Designing an antibody Fv against a bacterial cytotoxin

How do you bind a surface crowded with lysine and arginine? These side chains are long, flexible and well hydrated, and a binder has to make up for the water it strips from them. Our target, a bacterial cytotoxin, presents such a site, with aromatic and aliphatic residues lying among the charges. All structures and binding effects here are computed rather than measured, and they could be mistaken.

The target sequence: MKIIRSPRFDRAYKKLPNEIKELFKNKFRLFISSNMKHPSLRVKRIKGTKDIWEASIGMNYRFTFQKIESNVNLRVIGGHKVVEKP

The starting Fv: VH: EVQLVESGGGLVKPGGSLRLSCAASGFTFSIFEMHWVRQTPEKRLEWVATINYNGSETYFPDSVKGRFTISRDNAKNSLYLQMNSLRAEDTAVYYCARMPGPPWDDPEPGKAVWGQGTTVTVSS VL: DIVMTQTPLSLSVTPGQPASISCKSSQRLDEEEDPGVVNWYLQKPGQSPQLLIYYDSDRASGVPDRFSGSGSGTDFTLKISRVEAEDVGVYYCMQEDADHLTFGGGTKVEIK

The two are predicted to dock like this:
Amino acid sequence: MKIIRSPRFDRAYKKLPNEIKELFKNKFRLFISSNMKHPSLRVKRIKGTKDIWEASIGMNYRFTFQKIESNVNLRVIGGHKVVEKP
Amino acid sequence: EVQLVESGGGLVKPGGSLRLSCAASGFTFSIFEMHWVRQTPEKRLEWVATINYNGSETYFPDSVKGRFTISRDNAKNSLYLQMNSLRAEDTAVYYCARMPGPPWDDPEPGKAVWGQGTTVTVSS
Amino acid sequence: DIVMTQTPLSLSVTPGQPASISCKSSQRLDEEEDPGVVNWYLQKPGQSPQLLIYYDSDRASGVPDRFSGSGSGTDFTLKISRVEAEDVGVYYCMQEDADHLTFGGGTKVEIK
């Protein structure tokens, strides 16, 4: 699994509180090791999109991503509003 | 070494068309968002176009939307700008550019690359 | 569209003295779902622009620590703690977000 990050993801990540950055790192290790399937991630497709998914990191934070063959493109990270413009 | 080399500039009449090319080398082109930026004779820098890593998303300012298209060929490490319906205000030095990646996960952190530019002159 | 207002238009600085350049954005850049960042470039005479600061405050590769970037919201600043002769040129701020890149109008820095 190769991880590609969009510039939007990187800008959003930069602006996160340090506490949330640490939560993401821990959840992302789980995301990788479980092949996106661990129940606590609550992975689901975002309505109105073909290939955009979300995963939970806790404290009402989540990230969005696309599955592209064997790759994952991380799109944005933040609170619940990120699903409105994923 | 990381390089971007633009070509295809020249003199063209208003209403004409021109295709710019950008050859990339020294980095993994296919994972980077790429941009076209122009510098006017007044030395203003203006964004012209953006394309994501695989070409599935493109973005333009209103000043060029509908007249310019951006494309890439990741197999050839090449970026393109097709300019149609050219106007005098499109006269500029055109740069292709790679913006910096994040400092924590980029093998070349904090490196943005601009080419040397190619000159487009739109004049009767 | 976001407008970046860059001040001053020019600076004449005695070598060894500090310099400060301001950019103000017309909209906040800290919106959670679509945040922006500010980058800073120097264009030396006859050269393409070169990156100094990115992601608001991170120094680009090879940039000396006398250059620093700061700011949040709408107000962003580039500081040079001690200006040297090689620092002359035109400085540009640039905002980037999901939809747009926007440059400031530039600040010409000279040695007096």
């Amino acid at each position: 699994m190769k991880i590609i990050r969009s510039p939007r993801f990187d800008r959003a990540y930069k602006k996160l509180p340090n506490e949330i950055k640490e939560l993401f790192k821990n959840k992302f290790r789980l995301f990788i090791s479980s092949n996106m399937k661990h129940p606590s991630l609550r992975v689901k497709r975002i309505k109105g999109t073909k290939d955009i998914w979300e995963a939970s990191i806790g404290m009402n934070y989540r990230f969005t991503f696309q599955k592209i063959e064997s790759n994952v493109n991380l799109r944005v990270i933040g609170g619940h509003k990120v699903v409105e413009k994923p | 070494e990381v390089q971007l080399v633009e070509s295809g500039g020249g003199l063209v009449k208003p209403g004409g068309s021109l295709r710019l090319s950008c050859a990339a080398s020294g980095f993994t082109f296919s994972i980077f968002e790429m941009h076209w930026v122009r510098q006017t004779p007044e030395k203003r820098l203006e964004w012209v176009a953006t394309i994501n890593y695989n070409g599935s998303e493109t973005y333009f300012p209103d000043s060029v939307k509908g007249r310019f298209t951006i494309s890439r060929d990741n197999a050839k490490n090449s970026l393109y700008l097709q300019m149609n319906s050219l106007r005098a205000e499109d006269t500029a030095v055109y740069y292709c550019a790679r913006m910096p990646g994040p400092p924590w996960d980029d093998p070349e952190p904090g490196k943005a690359v601009w080419g040397q530019g190619t000159t487009v002159t739109v004049s009767s | 569209d976001i407008v970046m207002t860059q001040t001053p238009l020019s600076l004449s600085v005695t070598p060894g003295q500090p310099a400060s350049i301001s950019c103000k954005s017309s909209q906040r850049l800290d919106e959670e779902e679509d945040p922006g960042v500010v980058n800073w470039y120097l264009q030396k005479p006859g050269q393409s622009p070169q990156l100094l600061i990115y992601y608001d405050s991170d120094r680009a590769s090879g940039v000396p620590d006398r250059f620093s970037g700061s700011g949040s919201g709408t107000d962003f600043t580039l500081k040079i703690s001690r200006v040297e002769a090689e620092d002359v040129g035109v400085y540009y701020c640039m905002q980037e977000d999901a939809d747009h890149l926007t440059f400031g109008g530039g600040t010409k820095v000279e040695i007096k």

Binder residues carry H: for the heavy chain or L: for the light chain, and target residues have no prefix. Numbering runs sequentially along each chain. Each round is compared with the reference, the best design so far.

1. We begin with H:E57W/L:L29Q, whose predicted effect on binding is strongly negative. In the reference, H:E57 in CDR-H2 forms a salt bridge with R75, and L:L29 in CDR-L1 has a backbone hydrogen bond to K15. Tryptophan cannot replace that charge pair. The variant has no reliable modelled pose, however, and in such cases we can only infer causes from the old contacts.

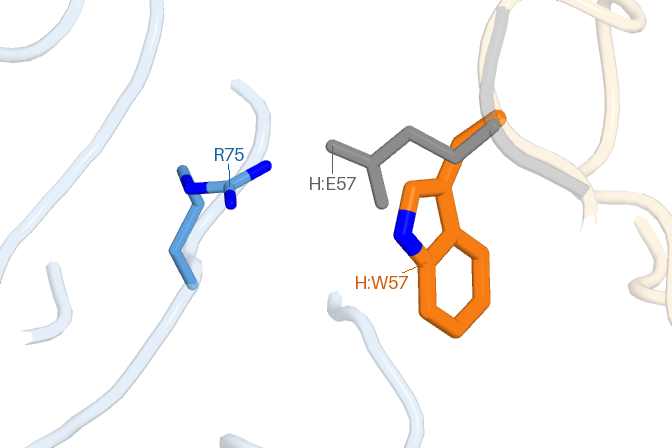
H:E57W is overlaid on the reference pose near R75, with the old side chain gray, the new one orange and the target blue. Each close-up shows one of several predicted models, with close polar atoms joined by dashes; only those that persist from model to model count as bonds in the text.

2. For H:P102F/L:D34Q, the interface is predicted to bind far worse. H:P102 in CDR-H3 rests against R5 and D10, while L:D34 pairs with K85. Phenylalanine may crowd the proline's niche, and glutamine gives up a charge, but the new arrangement is too uncertain to check either idea.

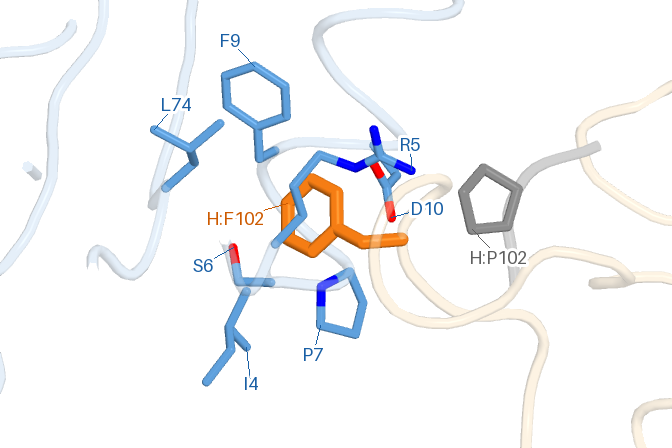
H:P102F is set on the reference pose, with R5, P7 and D10 nearby.

3. L:L29E/L:E96W gives a binder expected to be looser than the reference. L:E96 in CDR-L3 forms a salt bridge with R11, which tryptophan cannot keep. The acid added near K15 apparently fails to compensate, though we have no dependable view of where it goes.

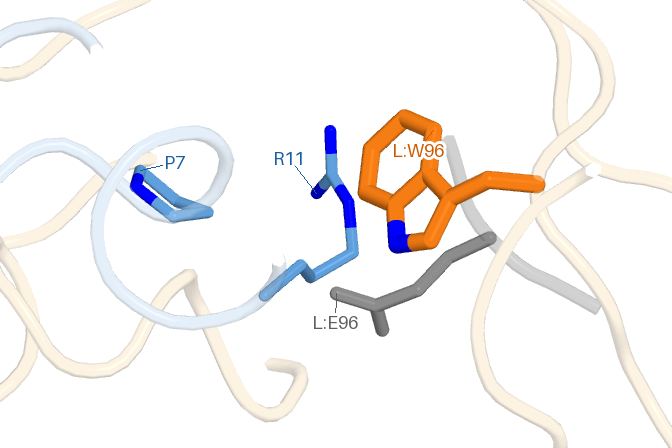
L:E96W is superimposed on the reference pose beside P7 and R11.

4. The computed effect of H:E33D/H:Y53R/L:S57Q on binding is strongly negative. H:E33 in CDR-H1 lies against P7, H:Y53 covers I4, and L:S57 only grazes K14. The new contacts are unresolved. Placing arginine over a hydrophobic strand residue on a basic target is one plausible cost.

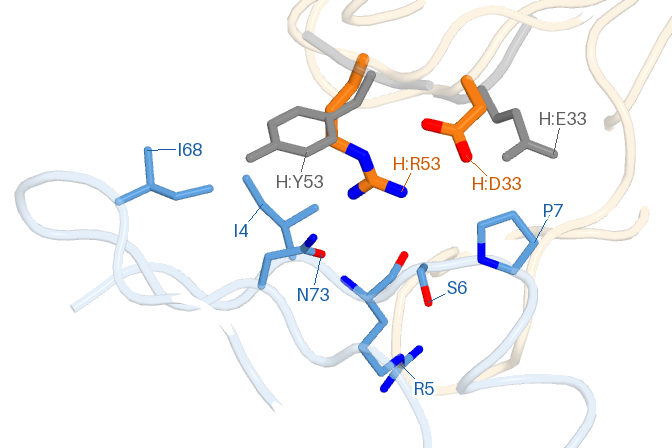
H:Y53R and H:E33D appear on the reference pose near I4, P7 and N73.

5. With L:D34L/L:Y55D, the modelled interface binds much worse. L:Y55 in CDR-L2 spreads across the helical residues D10, R11 and K14. Aspartate would shrink that contact and might repel D10, while leucine cannot pair with K85. Neither new side chain can be placed with confidence.

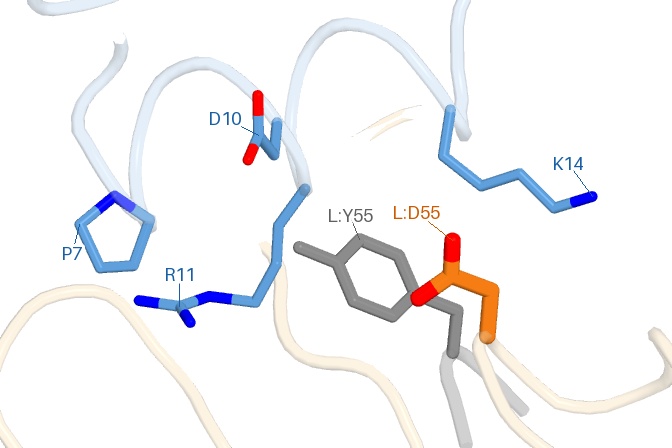
L:Y55D is shown with P7, D10, R11 and K14.

6. We expect L:V37Q/L:D56W/L:E96T to be far looser than the reference. L:V37 presses against R11, L:E96 balances that arginine's charge, and L:D56 pairs with K15. No trustworthy pose emerges, perhaps because two acids and a nonpolar contact are replaced together.

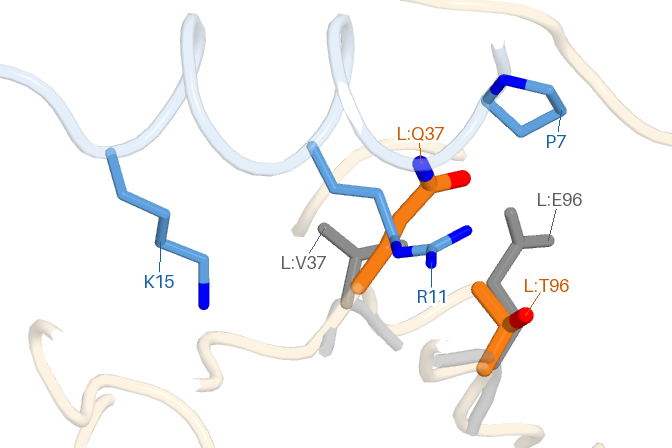
L:E96T and L:V37Q are laid over the reference pose near R11 and K15.

7. H:P102K/L:E32Q/L:Y55N has a large negative effect on predicted binding. The proline and tyrosine both pack against D10, and L:E32 hydrogen-bonds to the backbone of G79. The variant's geometry is uncertain, but exchanging both rings for polar side chains probably weakens the fit along the helix.

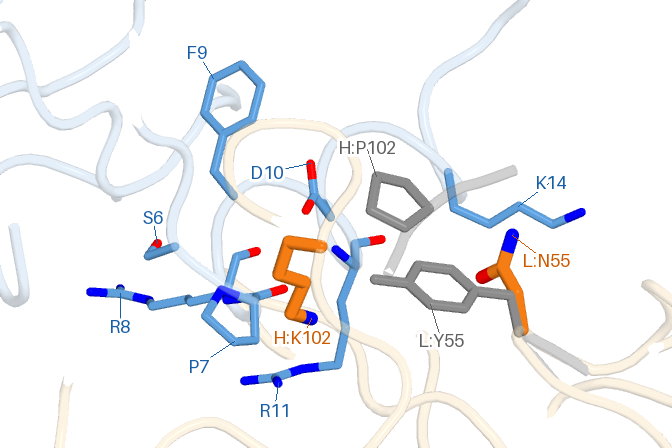
L:Y55N and H:P102K are overlaid on the reference pose around D10, R11 and K14.

8. For L:E33Y/L:E96I, the interface is computed to bind far worse. L:E33 lies against K81 and V82 and has a backbone hydrogen bond to R8. Without a settled pose, we cannot tell whether tyrosine fits there. Isoleucine at L:96, like tryptophan before it, offers R11 no countercharge.

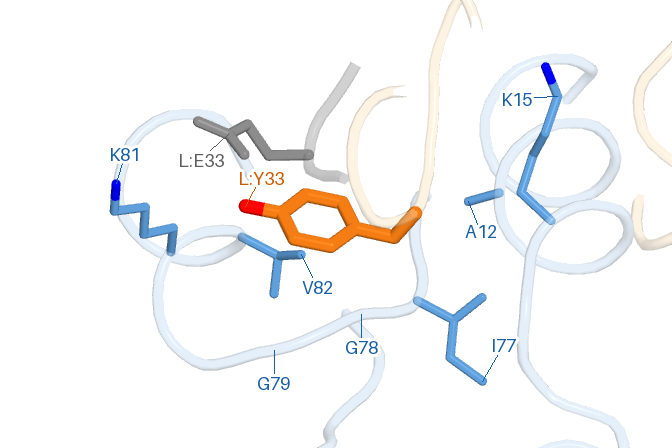
L:E33Y is placed on the reference pose near G79, K81 and V82.

9. L:D34Q/L:D56Y is predicted to hold the target much more loosely than the reference. These aspartates form salt bridges with K85 and K15, respectively. Both replacements can hydrogen-bond, but neither is charged, which suggests that polarity alone may be insufficient. Their own contacts remain unclear.

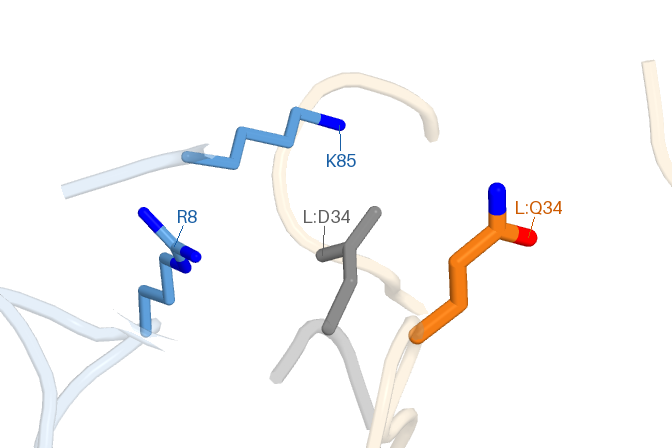
L:D34Q is superimposed on the reference pose with R8 and K85.

10. The modelled effect of H:N54Y/L:V37K on binding is sharply negative. H:N54 only brushes I68, whereas L:V37 lies against R11. Lysine there could repel the arginine, or the larger tyrosine could clash. No reliable structure separates these possibilities.

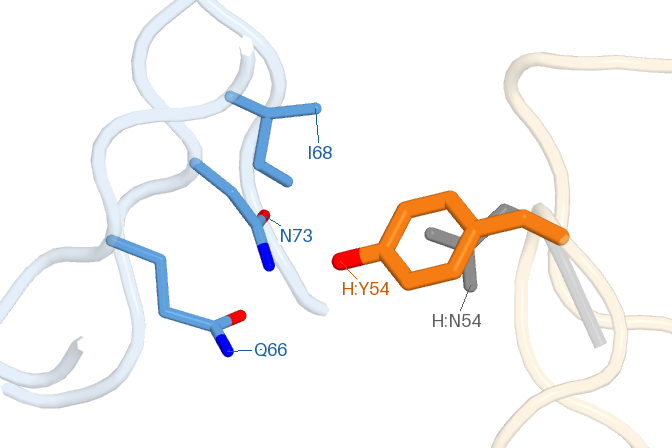
H:N54Y is set on the reference pose beside Q66, I68 and N73.

11. For L:V37Q/L:Y55K, the predicted interface binds worse. Both original residues pack against R11. Their replacements cannot be located reliably, but they would make its surroundings more polar and bring a positive charge close to K14.

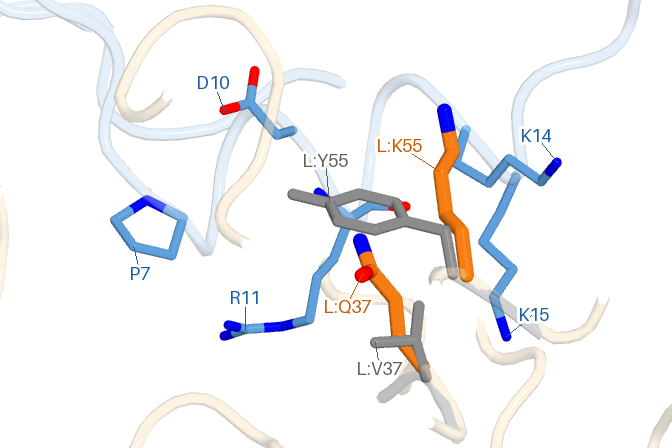
L:Y55K and L:V37Q appear on the reference pose with D10, R11, K14 and K15.

12. L:L29P/L:D97E is expected to be far looser than the reference. The original residues make backbone hydrogen bonds to K15 and R11, respectively. Charge is unchanged, so loop shape is a reasonable suspect, particularly with proline restricting CDR-L1. The pose is too doubtful to confirm this.

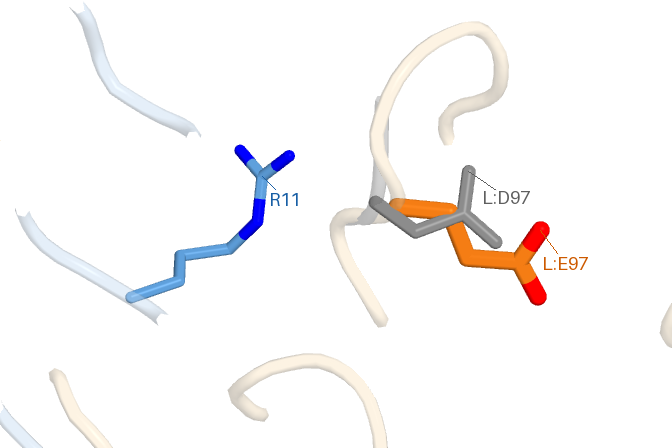
L:D97E is overlaid on the reference pose next to R11.

13. The predicted effect of H:E33W/L:S57D on binding is positive, and this variant becomes the reference. H:W33 reaches S6 as well as P7. L:D57 turns a glancing contact with K14 into a salt bridge, which suits that basic helix. Elsewhere, H:W104 gains packing against R5 and F24. Either mutation, or both, could account for the improvement.

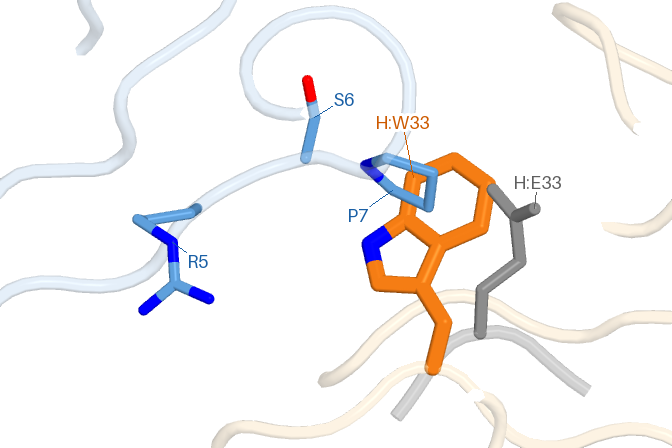
H:E33W is shown with R5, S6 and P7.

14. For H:W33S/H:P109Y, the interface is predicted to bind far better, and both mutations carry forward. Serine gives up the tryptophan's packing and only skims P7. In CDR-H3, H:Y109 lies against R5, where proline had no lasting target contact. H:P102 gains a backbone hydrogen bond to R5 and packing against Y13, while H:W104 reaches F28. An aromatic ring is a good partner for arginine, and the loop seems to settle more fully, although the smaller residue at H:33 may also help.

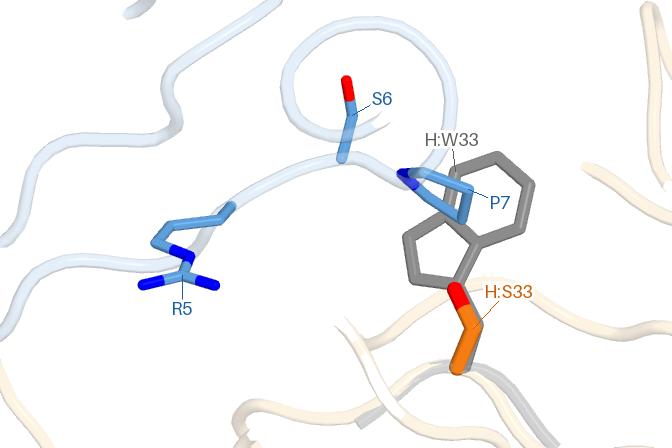
H:W33S is shown beside R5, S6 and P7.

15. L:P35G/L:D97K/L:A98D is expected to bind more tightly than the reference, and replaces it. Glycine gives up the proline's backbone hydrogen bond to R11 and its packing against R11, A12 and K15, leaving only faint contact. L:97 and L:98 scarcely meet R11 before or after. L:D34 also loses packing against R8 and a salt bridge with R11. These contacts do not explain the gain.

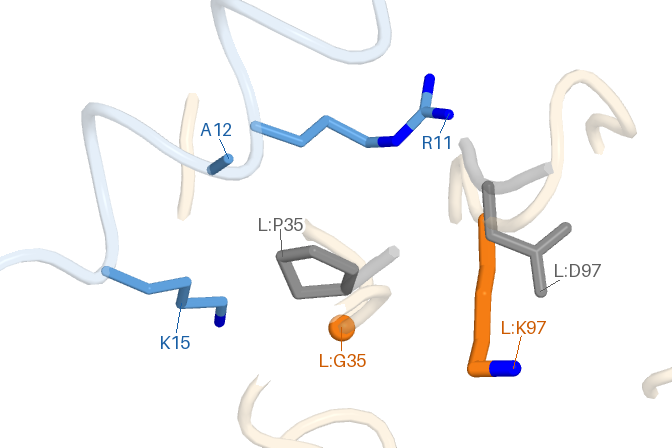
L:P35G and L:D97K are shown with R11, A12 and K15.

The best design overall is the round 15 variant, whose predicted binding ranks far above the start and whose interface is modelled with confidence. It carries H:E33S/H:P109Y/L:P35G/L:S57D/L:D97K/L:A98D.

Its sequence: VH: EVQLVESGGGLVKPGGSLRLSCAASGFTFSIFSMHWVRQTPEKRLEWVATINYNGSETYFPDSVKGRFTISRDNAKNSLYLQMNSLRAEDTAVYYCARMPGPPWDDPEYGKAVWGQGTTVTVSS VL: DIVMTQTPLSLSVTPGQPASISCKSSQRLDEEEDGGVVNWYLQKPGQSPQLLIYYDDDRASGVPDRFSGSGSGTDFTLKISRVEAEDVGVYYCMQEKDDHLTFGGGTKVEIK

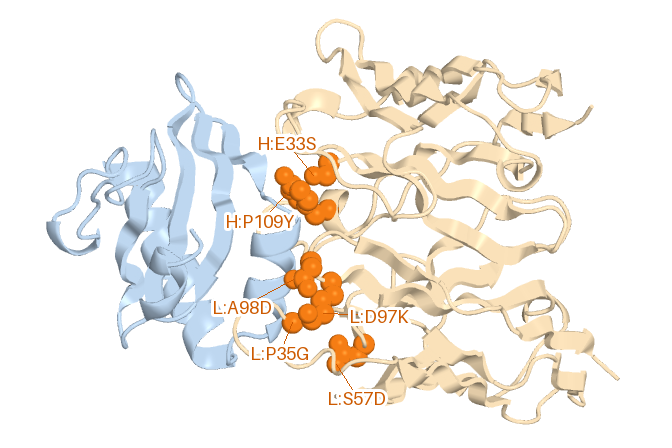
The whole final complex has the target in pale blue and the binder in pale orange, with side chains that differ from the start as orange spheres.

So what does this target want? On the heavy chain, the predictions favor ring-shaped side chains that pack closely. H:W104 sits among F9, Y13, F24, F28 and L74, and H:Y53 joins H:I31 over I4. R5 is held by the ring of H:Y109, the charge of H:D105 and a backbone hydrogen bond with H:P102. A small serine is enough at H:33 in this setting.

On the light chain, they favor acids placed against particular basic residues: L:D34 for R8, L:D56 for K15, L:D57 and L:D58 for K14, and L:E96 and L:D99 for R11. Alongside these, the nonpolar L:V37 and aromatic L:Y55 supply packing against the helix.

They disfavor variants that remove those paired acids, put polar or charged residues at L:37 or L:55, or replace H:P102. Because every round changes several residues, these preferences are firmer as a pattern than at any single position: pair the target's charges, and keep close packing beside them.